Minibinder variants against the exodeoxyribonuclease 7 small subunit

The starting design is a helical minibinder of 70 residues: MSPELMFHYRFTRVSYAVALRLAKEFGLEEEVRRRFEDILRRMEEAESDREFHRAFYEALRILLELMAKR

Its target is the exodeoxyribonuclease 7 small subunit from Microbacteriaceae: MVPVTTTPSDSPAASADSAPDVSSLSYEQARDELVRVVAELEQGGSTLERSLALWERGEALARRCEEWLMGARERLEAARRQVTAE

Structure prediction before any mutation:
Amino acid sequence: MVPVTTTPSDSPAASADSAPDVSSLSYEQARDELVRVVAELEQGGSTLERSLALWERGEALARRCEEWLMGARERLEAARRQVTAE
Amino acid sequence: MSPELMFHYRFTRVSYAVALRLAKEFGLEEEVRRRFEDILRRMEEAESDREFHRAFYEALRILLELMAKR
């Protein structure tokens, strides 16, 4: 009766995506990563396979950001009226 | 154009570049170029956010369709 003190490491199972779920990202995290993905694709130095993988990640990030932006757009448009009124 | 819409426009342009590279593998480059050029024009000329986002999602759909051909 010896207690086991070993704690399993938090190593996620290897997945084809090796990327964190976009649904777990905050808006700012998703936006920052999307900016990097777009910049990398704009450089154009990646292979087609890598470019497609980057694009798939960017598409998921953009869809997530779009959901946040659609809700925040109404609030931003109201704030823009206040800002332009200054 | 708002900063968020400008960013979506930039993403559409990179989607176009990737789509053209993929389209060459299927001999569809001319068709894809025509569709994306129309989409970009519609985004530039959109009079409402709804028109802009409709064109944006259409661009994503084209590249997803090409990827499904692989």

All structures and binding outcomes here are computational estimates, and none has been measured.

The binder rests its first and third helices against a mostly helical site. On helix 1, F7, F11 and V14 cover a nonpolar stretch that includes target L34, V38 and L41, while R10 pairs with target E42. Target W55 takes a hydrogen bond from binder S15 and lies against binder F11, L60, L63 and M67. Each trial mutates the parent sequence, meaning the best design so far.

1. How does A17G with Y57N look for binding? Binder A17, on helix 1, has no steady target contact, and Y57, on helix 3, lies against target E66. Unremarkable, with predicted binding about unchanged, so the parent sequence stays. N57 only grazes target E66, and binder R21 loses its hydrogen bonds to target S46 and S51. Binder F56 now meets target A62, which may offset those losses.

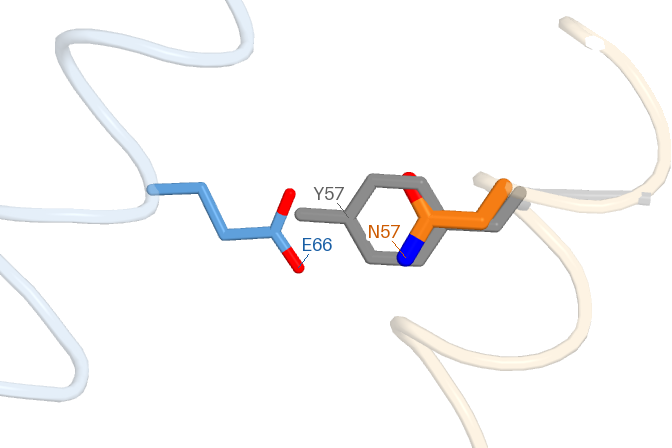
Y57N beside target E66, with the old side chain gray, the new one orange and the target's residues blue. In every panel, a dashed line is a polar contact in that particular model; some don't hold up in repeat predictions, and the text doesn't count them.

2. Does the F11Y and L60F variant bind more tightly than the parent sequence? Binder F11 sits among target L34, V38, W55, G58 and E59, and binder L60 also meets target W55 and E59. No, it is predicted to bind less tightly and is dropped. Its placement is too uncertain to read contacts from. A buried hydroxyl at 11 or crowding by a ring at 60 could be responsible.

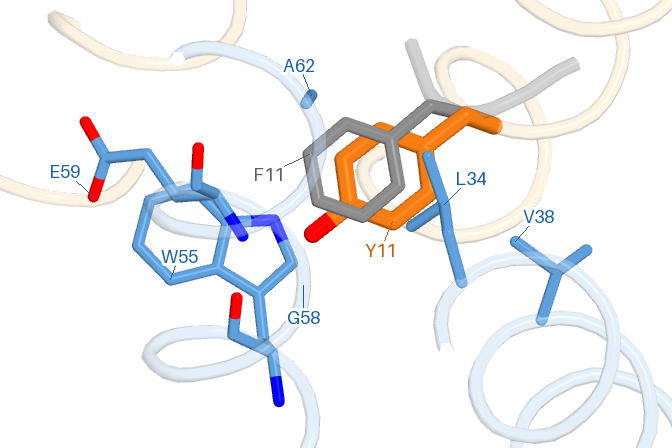
F11Y with target L34, V38, W55, G58, E59 and A62.

3. Do H8R and L63V bring about stronger binding? Binder H8, on helix 1, rests on target E66, and L63, on helix 3, on target W55. Yes, far stronger binding is predicted, and both mutations carry forward. V63 still meets target W55, while R8 only brushes target A62, E66 and L69. Positive charge may suit this acidic neighborhood, or valine may fit better beside the tryptophan, but the contacts do not explain so large a gain.

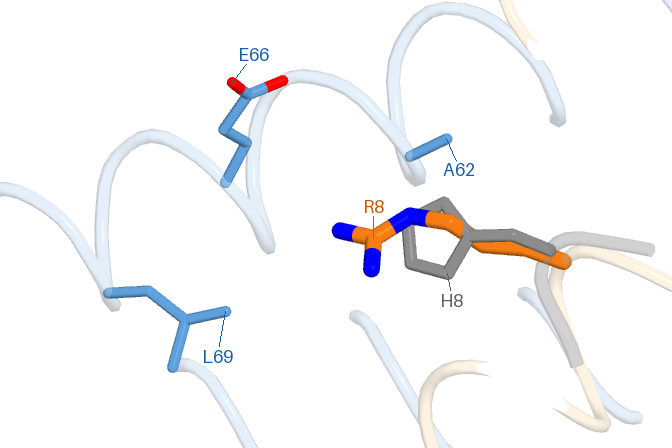
H8R with target A62, E66 and L69.

4. How does F11N with S15F look for binding? On helix 1, binder F11 touches target V38, W55, G58 and E59, and binder S15 nestles against target W55 with a hydrogen bond. Very poor; predicted binding deteriorates sharply, and neither mutation is kept. No reliable bound arrangement emerges. Asparagine probably leaves the nonpolar patch poorly covered, and a ring at 15 may collide with the tryptophan.

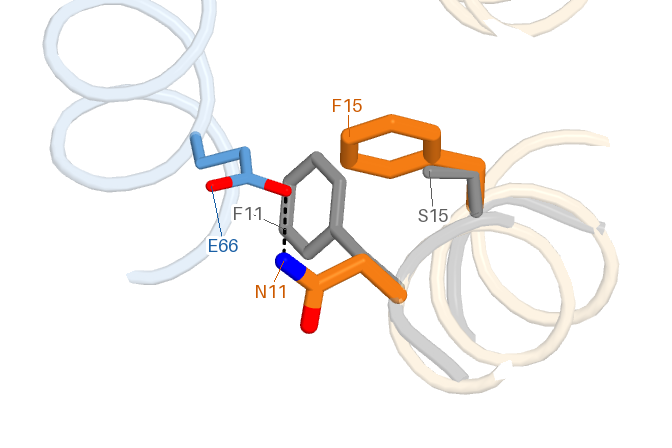
F11N and S15F with target E66, the old binder laid onto the new pose.

5. Does the R8Y and E25V variant hold the target more tightly? Both helix 1 residues make only glancing contacts, R8 with target A62, E66 and L69, and E25 with target L48. No, its computed hold is far weaker, and the parent sequence stands. Y8 skims target A62 and E66, and V25 skims target L48. Such similar contacts leave the loss unexplained, and either mutation could be behind it.

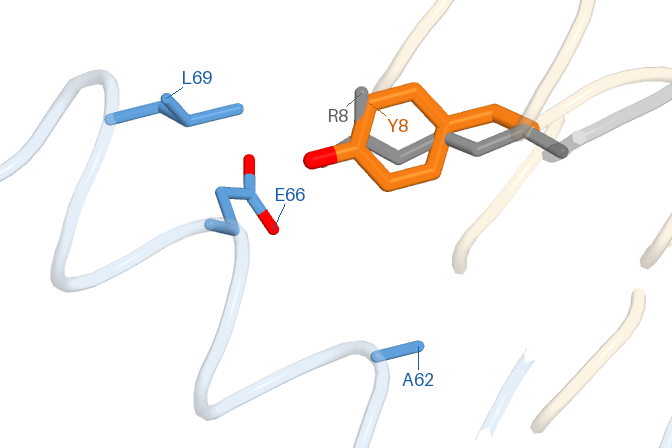
R8Y near target A62, E66 and L69.

6. Do F11V and M67F strengthen binding? Binder F11 lies against target V38, W55, G58 and E59, while M67, late in helix 3, covers target L52, W55 and E56. No, modelled binding weakens greatly, and the pair is discarded. The binder cannot be placed with confidence. Valine may be too short to fill the space the ring leaves, and phenylalanine may fit less readily than flexible methionine.

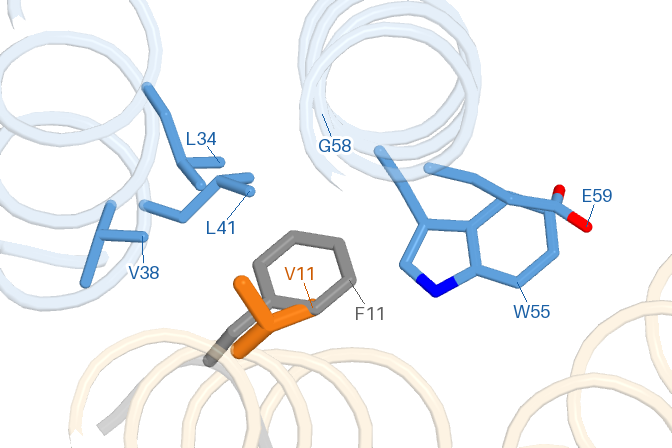
F11V among target L34, V38, L41, W55, G58 and E59.

7. How does H53F look for binding? In the parent sequence, binder H53 on helix 3 makes no lasting contact with the target. Promising: predicted binding improves, and the mutation is kept. F53 only brushes target E66. The gain belongs to this lone mutation, although so light a touch hardly explains it, and the effect may be indirect.

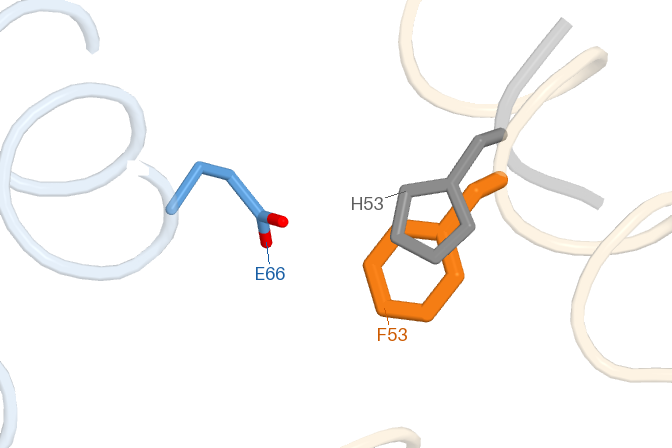
H53F beside target E66.

8. Does the R8E and F56I variant bind more tightly? Binder R8 now lightly touches target Y27, C65 and E66, and F56, on helix 3, rests on target A62. No, it is expected to bind far less tightly and is set aside. There is no dependable pose to inspect. Glutamate at 8 may be repelled by target E66, and isoleucine may lose packing that the ring supplies.

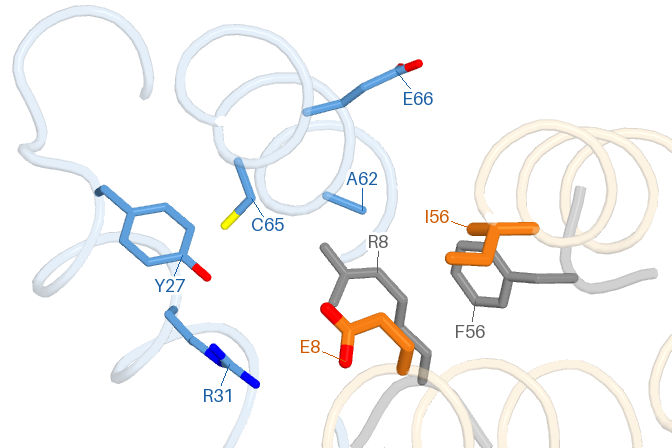
R8E and F56I with target Y27, R31, A62, C65 and E66.

9. Do F7L and L64R bring about stronger binding? Binder F7, on helix 1, covers target R31, L34 and V35, and L64, on helix 3, meets target W55. Yes, stronger binding is predicted, and both join the parent sequence. L7 stays on target L34 and V35. R64 still lies along target W55 and adds salt bridges to target E56 and E59, while binder S15 stops packing on the tryptophan. Arginine offers both a nonpolar stem and a complementary charge, but the gain could equally come from leucine's fit.

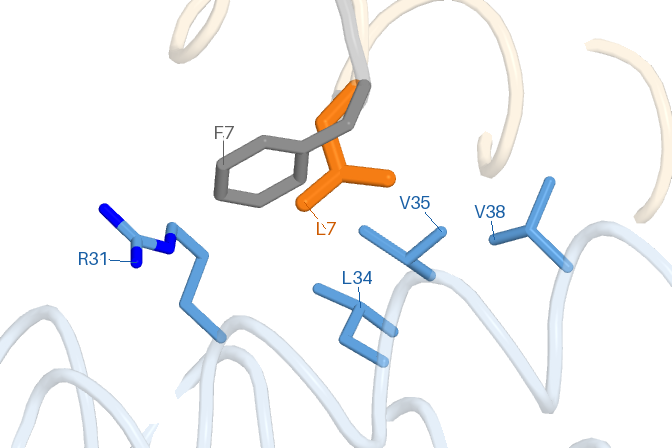
F7L with target R31, L34, V35 and V38.

10. How does S15A with D38G look for binding? Binder S15 hydrogen bonds to target W55, and D38, on helix 2, has no regular target partner. Poor; computed binding deteriorates, so neither is retained. A15 lacks the hydroxyl and scarcely reaches the tryptophan. Binder R64 loses its hold on target W55 and E56 and sits near the like charge of target R63. The missing hydrogen bond is a plausible cause, though glycine may also loosen helix 2.

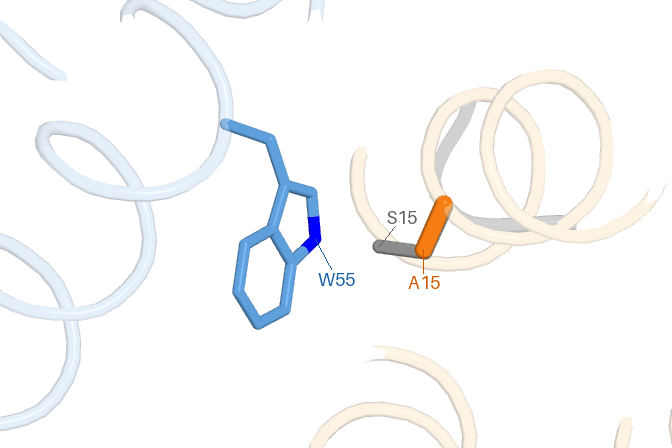
S15A beside target W55.

11. Does the F11T and V63Y variant grip the target more tightly? Binder F11 spans target L34, V38, W55, G58 and E59, and binder V63 touches target W55. No, the predicted grip is far looser, and the parent sequence remains. T11 reaches only target V38. Y63 lies against target L52, W55 and E56 and hydrogen bonds to the L52 backbone, but binder R64 and M67 come off target W55. The new contacts apparently cannot make up for the missing ring, the disturbed packing, or both.

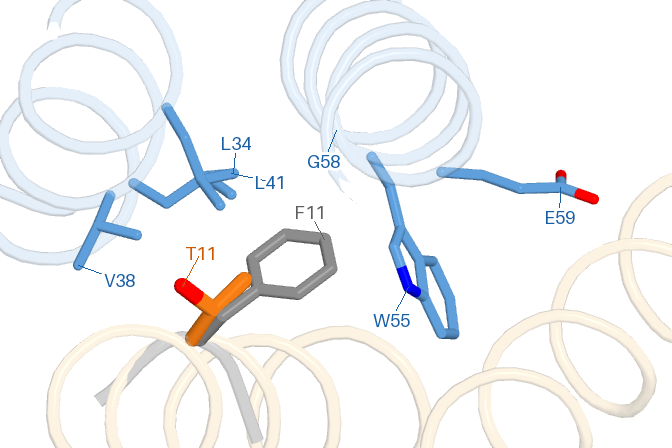
F11T among target L34, V38, L41, W55, G58 and E59.

12. Do F53N and R64K strengthen binding? On helix 3, binder F53 currently has no steady partner, while R64 lies on target W55 and pairs with target E56 and E59. No; predicted binding roughly matches the parent sequence, which is retained. N53 also lacks a partner, and K64 keeps the tryptophan contact without the salt bridges. Those bridges may be dispensable, or a new one between binder R8 and target E66 may compensate.

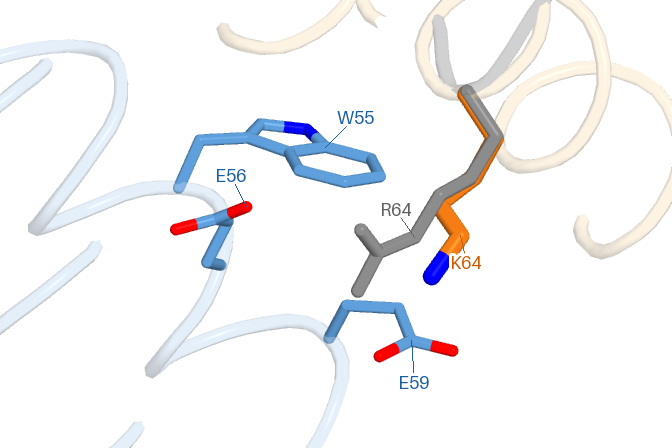
R64K with target W55, E56 and E59.

13. How does E4D with R70M look for binding? Binder E4, early in helix 1, hydrogen bonds to target Y27 and pairs with target R31, and the binder's terminal R70 pairs with target E49. Unremarkable, with modelled binding much the same, so neither carries forward. Both salt bridges go, but D4 keeps the bond to target Y27 and M70 settles on target L52. Charge pairs at the rim may be worth little because water competes for them.

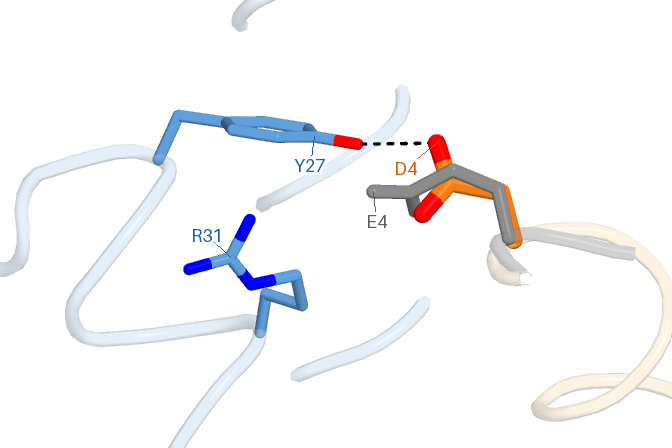
E4D with target Y27 and R31.

14. Does the variant with E4D alone bind more tightly? Binder E4 again starts out bonded to target Y27 and R31. No, it is predicted to bind about as tightly, and E4 stays. The shorter aspartate keeps the hydrogen bond to target Y27 and loses the salt bridge to target R31. With no second mutation to compensate, that bridge appears to contribute little.

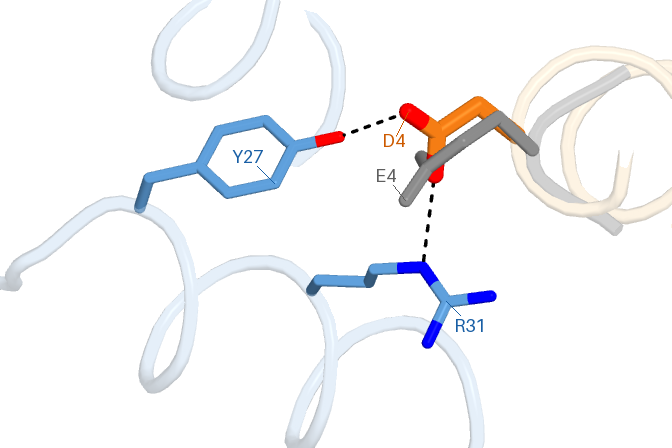
E4D as a lone mutation, beside target Y27 and R31.

15. Do R8F and Y57H bring about stronger binding? Binder R8 grazes target A62 and C65, and binder Y57 rests on target R63. No; computed binding is about level, and the parent sequence is unchanged. F8 lies against target A62, C65, E66 and L69, and H57 hydrogen bonds to target E66, while binder E4 loses its bond to target Y27. The added packing may simply balance the lost charge and contacts.

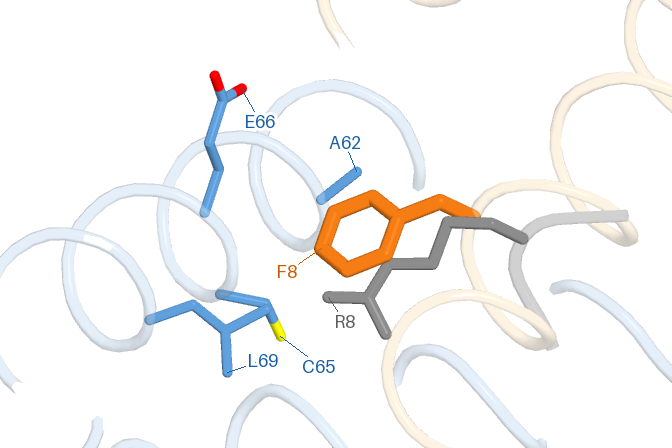
R8F with target A62, C65, E66 and L69.

16. How does E25Q with R64I look for binding? Binder E25 just reaches target L48, and binder R64 meets target W55 while pairing with target E56 and E59. Unremarkable, with predicted binding about unchanged, and the pair is not adopted. Q25 still skims target L48, I64 rests on target W55, and binder R70 gains contact with target L52. This suggests that position 64 can do without a charge.

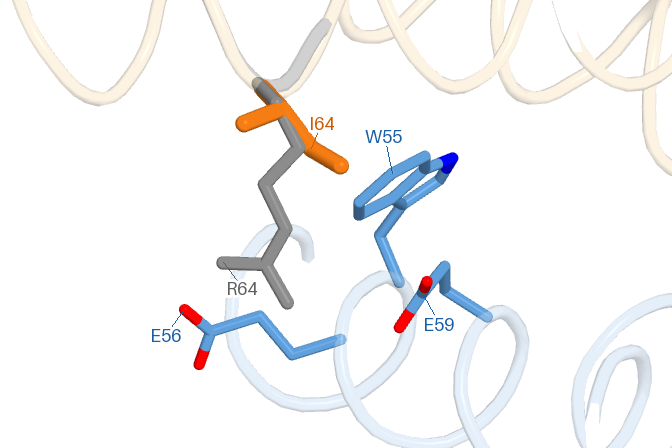
R64I with target W55, E56 and E59.

The best design overall comes from trial 9, carries F7L, H8R, H53F, L63V and L64R, and is predicted to bind far better than the start: MSPELMLRYRFTRVSYAVALRLAKEFGLEEEVRRRFEDILRRMEEAESDREFFRAFYEALRIVRELMAKR

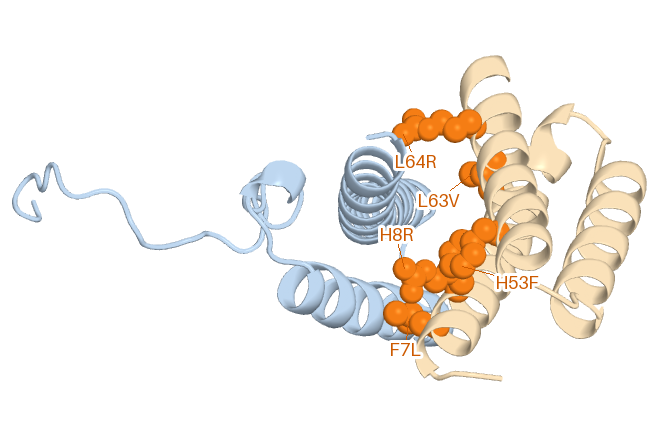
The whole final complex, with the target pale blue, the binder pale orange and side chains that differ from the start as orange spheres.

What does this target want from a binder? The predictions favor a nonpolar core around target W55 and the neighboring L34 and V38. They favor phenylalanine at binder position 11: every variant replacing it fares worse, although each carries a second mutation. Binder L60, V63, M67 and the stem of R64 surround the tryptophan, with a small hydrogen-bonding serine at 15. Aliphatic side chains at binder positions 7, 14 and 22 extend the packing, while binder R10 and R21 supply polar links to target E42, S46 and S51.

The edges look more forgiving. In the combinations tried, binder position 64 accepts arginine, lysine or isoleucine, position 8 arginine or phenylalanine, and position 4 either acidic residue. Phenylalanine improves on histidine at 53, though a variant with asparagine there holds level. The predictions argue against new aromatic rings at binder positions 15, 60, 63 and 67, and against glutamate or tyrosine at 8, with the caution that each of these warnings rests on paired mutations.